Scientist: The target is a DUF3850 domain-containing protein from Flavobacteriales, possibly just one domain of it, and the binder is a 64-residue minibinder.

Target sequence: MRVHELKVKQPFYDDLYFQKKSFEVRLNDRNYKKGDILHLKEFPKENFEKQTGLFREVIYILEGGEYGIKKDYVVLGLKKIEIK

Starting binder: GNSSDRSYMALGIELYDEYGANLPPEMRKLYREVKEFFEAGIDDEEELRKMAEAAKKIIDFLLN

Co-folded model of the target and the binder:
């Protein structure tokens, strides 16, 4: 399990916060795996580095090359982290 | 890296705040140390790594 810090602009940050949006589309430069955690931070934001941000678990990965999604991109399906 | 270590500390704090109420005293001690260090904003690489490893113990205990 790895934690990936990612910048998210508005309104997508708020949509993720309120769980209206449950995915991210990204260039796959991080070799994302199911079970990895995204640390999503609002950008731009005053005092960006000190914000708490959001944490979401990668529970699904759609690789690009289909549905008009560029080959080097992925769609990451996300869920709020839950304990057992 | 320092950025990754901070993300682990932030995750450990977040998970403890949400789910940590009934954890053993040892986990509560780790949480306090990680949180105090994180809020201090110290950038020492060795101390960051140490606190990130403490945070990983909290994370592993909660997520199994």
């Amino acid at each position: 399990m790895r934690v990936h810090e990612l910048k998210v602009k508005q309104p997508f940050y708020d949509d993720l916060y309120f769980q209206k949006k449950s995915f991210e589309v990204r260039l796959n430069d991080r070799n994302y795996k199911k079970g990895d955690i995204l640390h999503l931070k609002e950008f731009p934001k005053e005092n960006f580095e000190k914000q708490t941000g959001l944490f979401r678990e990668v529970i699904y990965i759609l690789e690009g090359g289909e549905y008009g999604i560029k080959k080097d991109y992925v769609v990451l399906g996300l869920k709020k982290i839950e304990i057992k | 890296g320092n950025s990754s270590d901070r993300s682990y500390m932030a995750l450990g704090i977040e998970l403890y705040d949400e789910y940590g109420a009934n954890l053993p005293p040892e986990m509560r001690k780790l949480y306090r140390e990680v949180k105090e260090f994180f809020e201090a904003g110290i950038d020492d690489e060795e101390e960051l790594r140490k606190m990130a490893e403490a945070a990983k113990k909290i994370i592993d205990f909660l997520l199994n």

What is the site like?

Colleague: All the structures and binding outcomes here are computational predictions, not measurements. The binder's first helix lies against the target's strands and nearby loop residues. Binder Ser7 and Tyr8 meet target Val3, while binder Ala10, Leu11 and Glu14 gather around target Phe55. Binder Leu15 and Tyr19 reach target Ile81 and Ile83, and binder Ser3 and Ser7 hydrogen-bond to target Glu5 and His39, respectively. Each variant is built on, and compared with, the best design so far, which we call the reference.

Scientist: What does Lys57Glu do?

Colleague: It ranks about the same, so the reference stays. This position in helix 3 makes no lasting contact with the target, whichever charge it carries.

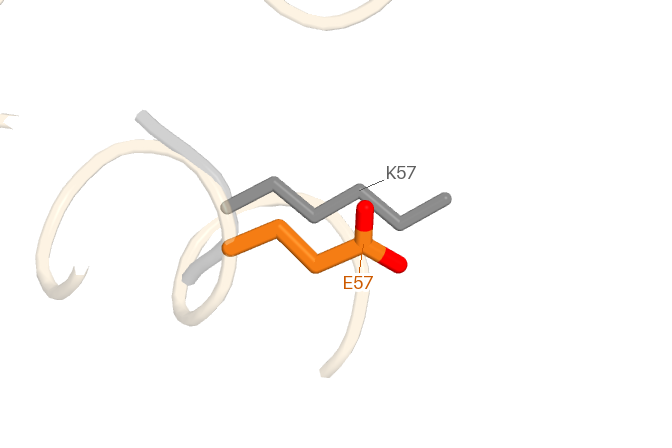
Lys57Glu, with the old side chain gray and the new one orange; target residues, otherwise blue, are too distant to appear. Each close-up shows one of several predicted models, with close polar atoms joined by dashes; the text follows the consensus of the predictions, so the two can differ.

Scientist: And Glu14Phe, in helix 1?

Colleague: Predicted binding is stronger, and this becomes the reference. Both side chains rest against target Phe55, but an aromatic ring probably suits that nonpolar neighbor better than a carboxylate does. Binder Ser7 also replaces Ser3 in bonding to target Glu5, and binder Ala10 loses contact with Phe55.

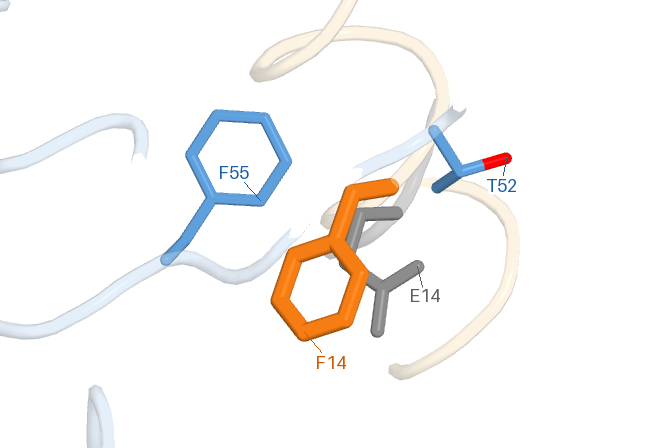
Glu14Phe beside target Thr52 and Phe55.

Scientist: What about Leu15Trp, next door?

Colleague: It ranks far lower. Leucine touches target Ile81, and tryptophan reaches Ile83 as well. However, binder Tyr19 loses its hydrogen bond to the Ile81 backbone, and binder Ser7 its bond to target Glu5. The bulky ring may disturb how the helix sits.

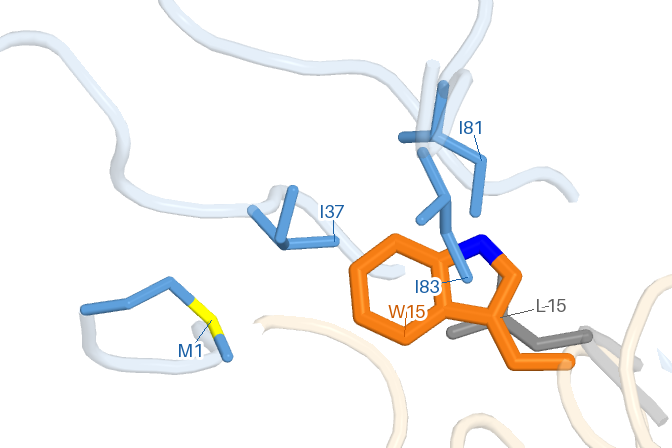
Leu15Trp with target Met1, Ile37, Ile81 and Ile83.

Scientist: How does Tyr19Phe fare, farther along that helix?

Colleague: The calculation favors it, and it is carried forward. The ring still lies against target Ile83, although removing the hydroxyl ends the bond to the target's Ile81 backbone. That bond may not repay the cost of taking a polar group out of water.

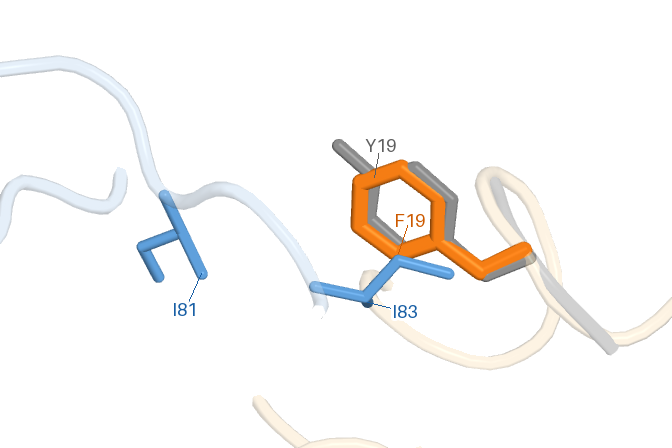
Tyr19Phe near target Ile81 and Ile83.

Scientist: What happens with Ser3Ala+Ala52Ser?

Colleague: Predicted affinity is higher, and both changes enter the reference. In the binder's opening loop, Ser3 only grazes target Glu5, whereas Ala3 nestles against target Val3 and forms a backbone-to-backbone hydrogen bond with it. Binder Asn2 gains bonds to target Arg30 and the Glu5 backbone, and binder Ser4 bonds to Glu5, though binder Tyr8 loses a bond to the Val3 backbone. Position 52, in helix 3, has no steady contact before or after. That makes Ala3 the likelier cause, but this variant doesn't separate them.

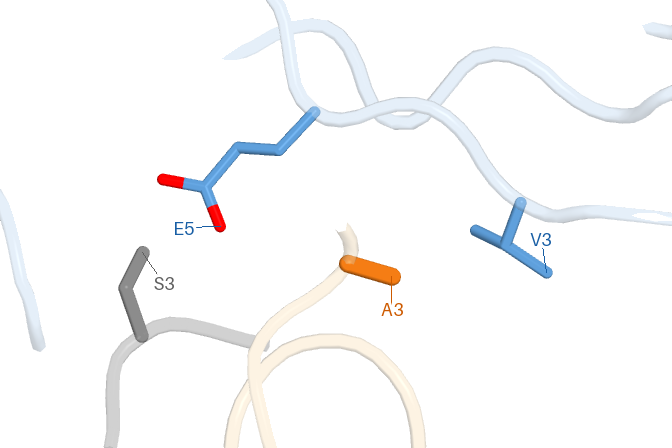
Ser3Ala with target Val3 and Glu5, the old binder overlaid on the new pose.

Scientist: And Gly1Trp, at the tip of that loop?

Colleague: This variant ranks lower. Glycine only brushes target Arg2, Val3 and His4. Tryptophan settles against target Met1, but binder Asn2 loses its bonds to target Glu5 and Arg30. The new packing seems a poor trade for the loop's hydrogen bonds.

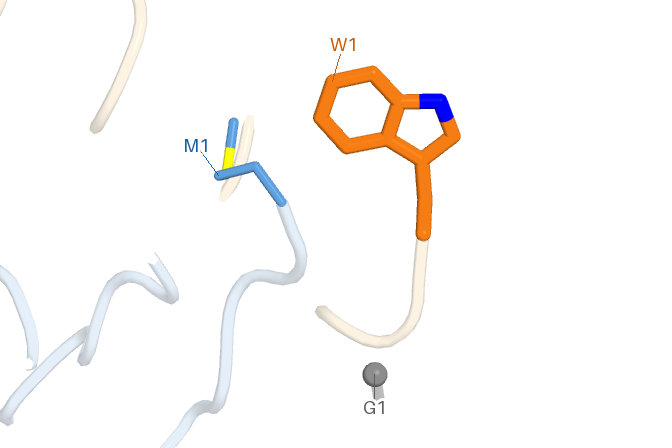
Gly1Trp by target Met1, with the old binder overlaid on the new pose.

Scientist: What does Phe19Met give?

Colleague: Much weaker predicted binding. Methionine still contacts target Ile83, and binder Leu15 now does too, but those same Asn2 bonds disappear. A flexible chain may hold this end of the helix less well than a flat ring.

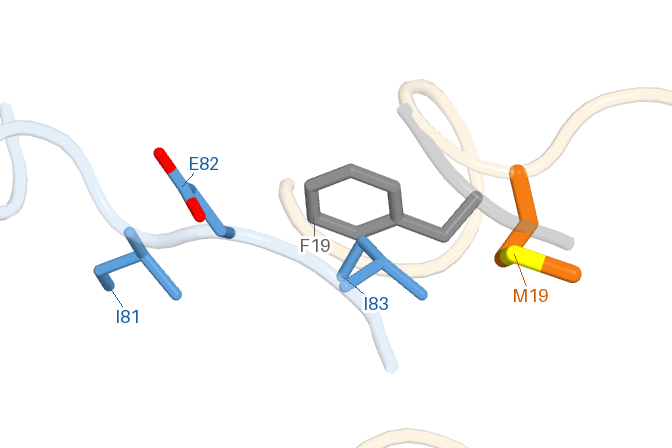
Phe19Met alongside target Ile81, Glu82 and Ile83.

Scientist: How about Gly1Ser+Phe19Tyr?

Colleague: The pair is disfavored by the calculation. Binder Ser1 finds no stable partner. Binder Tyr19 and Tyr8 regain bonds to the backbones of target Ile81 and Val3, but the opening loop loses those two Asn2 bonds and the Ala3 backbone bond. This fits the earlier preference for Phe19, though either change could contribute.

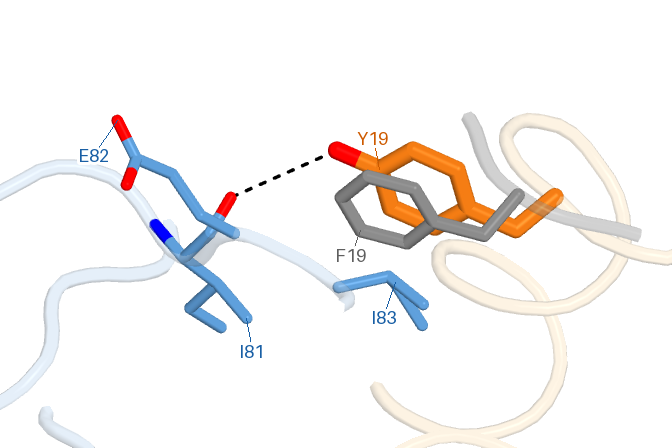
Phe19Tyr with target Ile81, Glu82 and Ile83.

Scientist: And Leu11Met+Leu15Val, both in helix 1?

Colleague: That is far inferior by the score. Met11 keeps leucine's contact with target Phe55 and adds target Met1 and Ile37, while the shorter Val15 loses target Ile81. Binder Phe14 and Phe19 now touch Ile81, yet binder Asn2 and Ala3 lose hydrogen bonds. The helix may be repacking at the loop's expense, but I can't assign that to one change.

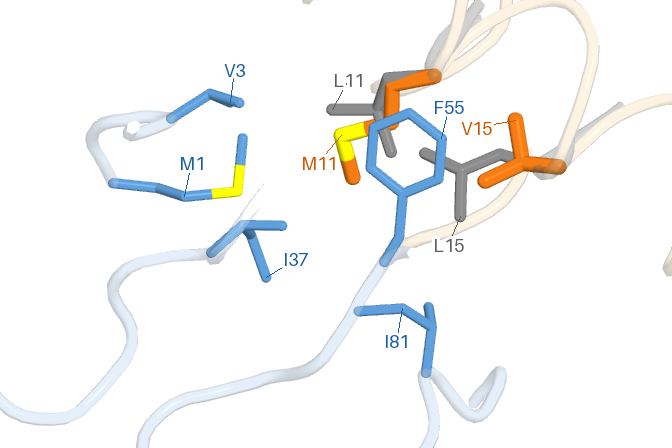
Leu11Met+Leu15Val among target Met1, Val3, Ile37, Phe55 and Ile81.

Scientist: What comes of Phe14Tyr?

Colleague: It ranks higher and becomes the reference. Either ring lies against target Phe55, and no new hydrogen bond appears, so the contacts don't explain the gain.

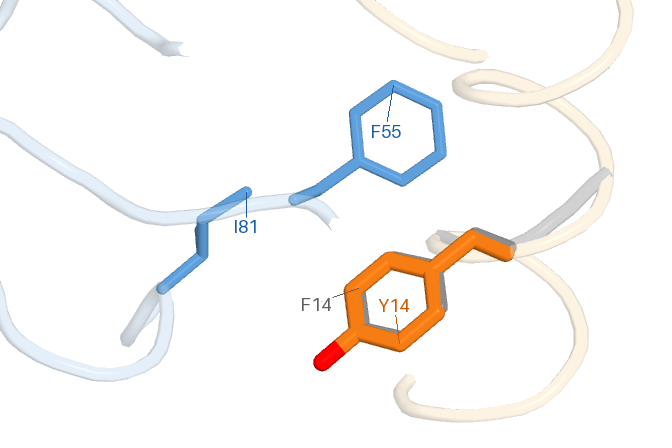
Phe14Tyr next to target Phe55 and Ile81.

Scientist: What about Arg6Asp, early in helix 1?

Colleague: Predicted affinity is lower. Arginine lies along target Lys50 despite their like charges. Aspartate forms a salt bridge with that lysine but sits near negatively charged target Glu49, and the backbone of binder Gly41 loses its bond to Lys50. Those costs may outweigh the new attraction.

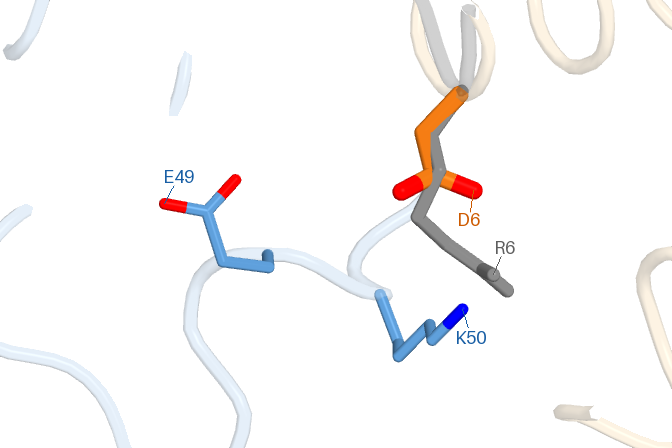
Arg6Asp near target Glu49 and Lys50.

Scientist: How does Arg6Tyr+Leu11Ile compare?

Colleague: The calculation strongly disfavors it. Tyr6 keeps the contact with target Lys50, Ile11 touches target Val3 as well as Phe55, and binder Ile59 reaches target Met1. These contacts don't account for the drop, and neither change is tested alone.

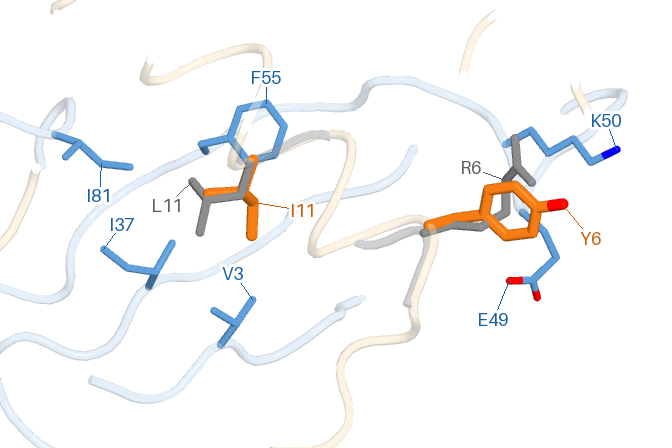
Arg6Tyr+Leu11Ile with target Val3, Ile37, Glu49, Lys50, Phe55 and Ile81.

Scientist: And Tyr14Leu+Leu15His?

Colleague: It ranks far below the reference. The original residues cover target Phe55 and Ile81, but the variant's placement is too uncertain to read contacts from. Losing a ring at 14 or adding polarity at 15 could each suit this nonpolar patch poorly.

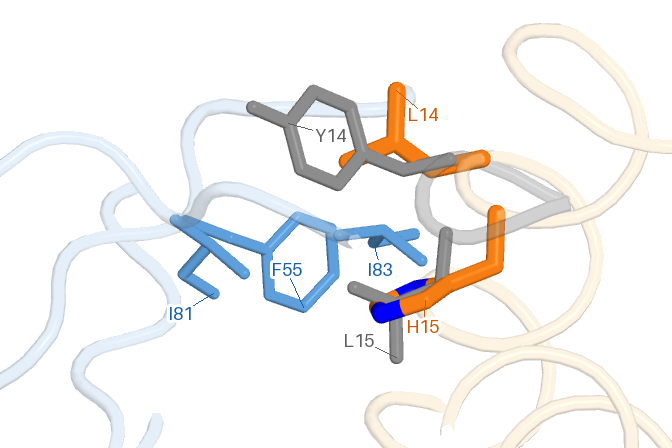
Tyr14Leu+Leu15His shown with target Phe55, Ile81 and Ile83.

Scientist: What does Ala3Leu do in the opening loop?

Colleague: Predicted binding is much weaker. Leucine still touches target Val3 but loses the backbone bond to it, and binder Asn2 loses its bonds to target Val3, Glu5 and Arg30. The larger side chain probably keeps the two backbones apart.

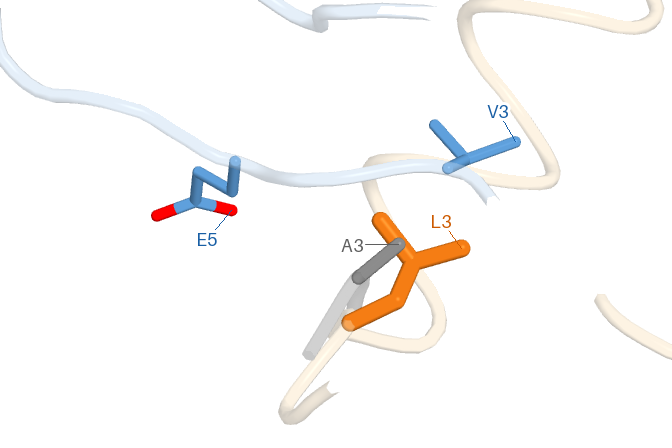
Ala3Leu beside target Val3 and Glu5.

Scientist: How about Phe19Leu?

Colleague: Predicted affinity is far lower, even though leucine contacts target Ile81 in addition to Ile83. Together with the methionine result, this suggests that the ring's shape matters beyond being nonpolar.

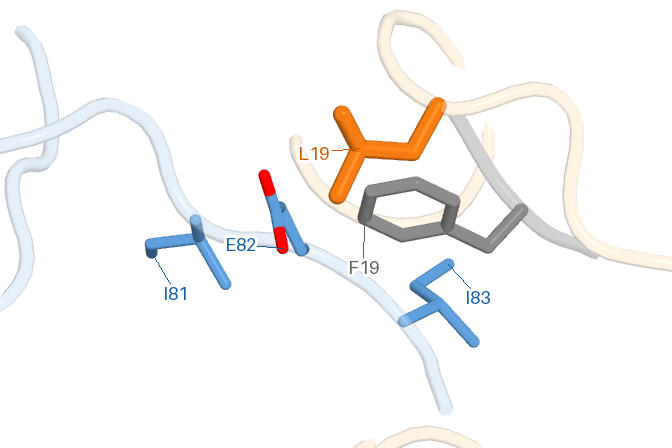
Phe19Leu near target Ile81, Glu82 and Ile83.

Scientist: What happens with Asn2Lys?

Colleague: By the score, it is far inferior. Asparagine rests against target Glu5 and bonds to target Arg30 and the Val3 and Glu5 backbones. Lysine keeps none of this, while binder Ala3 leaves Val3 and binder Arg6 leaves target Lys50. A long, positive side chain is plausibly a poor match beside Arg30.

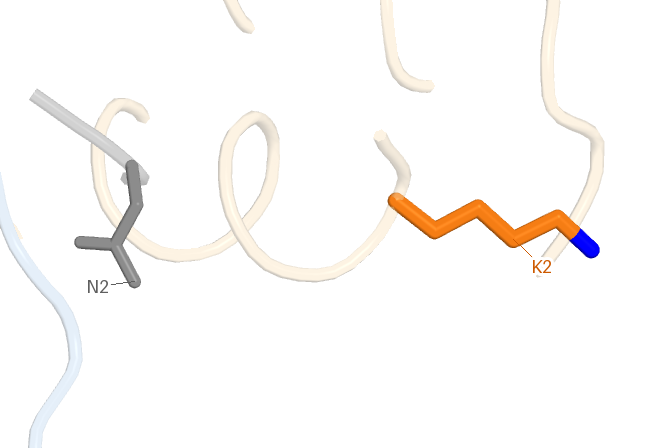
Asn2Lys, with the old binder overlaid on the new pose and no target residue near enough to draw.

Scientist: And Arg6Gln?

Colleague: It ranks much lower. Where arginine lies against target Lys50, glutamine only skims that residue and Glu49. Removing the like charge apparently doesn't make up for the lost packing.

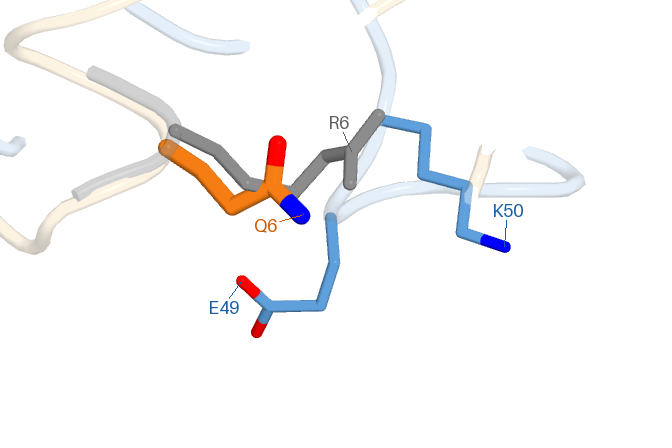
Arg6Gln with target Glu49 and Lys50.

Scientist: Which design is best overall?

Colleague: The one carrying Ser3Ala+Glu14Tyr+Tyr19Phe+Ala52Ser. It ranks far higher than the start, and its interface is predicted with confidence.

Final binder: GNASDRSYMALGIYLYDEFGANLPPEMRKLYREVKEFFEAGIDDEEELRKMSEAAKKIIDFLLN

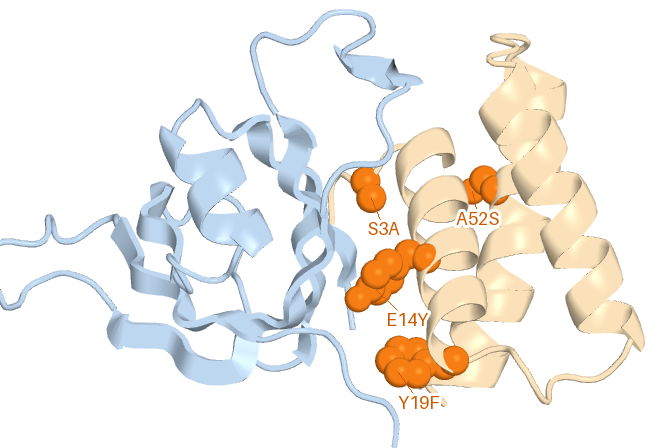
The whole final complex, with the target pale blue, the binder pale orange and side chains that differ from the start as orange spheres.

Scientist: So what does this target want from a binder?

Colleague: The predictions favor an opening loop that hydrogen-bonds along the target strand holding Val3 and Glu5. That means asparagine at binder position 2, which also reaches target Arg30, and a small residue such as alanine at 3. Binder Ser4 and Ser7 add polar contacts, though neither is varied.

Along helix 1, they favor arginine at 6 against target Lys50, an aromatic ring at 14 against target Phe55, with tyrosine the best tried, and phenylalanine at 19 against target Ile83. Leucines at 11 and 15 cover target Phe55 and Ile81, although 11 is only ever changed as part of a pair.

They disfavor bulk at 1, 3 or 15, lysine at 2, aspartate or glutamine at 6, and methionine or leucine at 19. An added contact is no guarantee of stronger predicted binding, especially when the opening loop's hydrogen bonds are lost in exchange.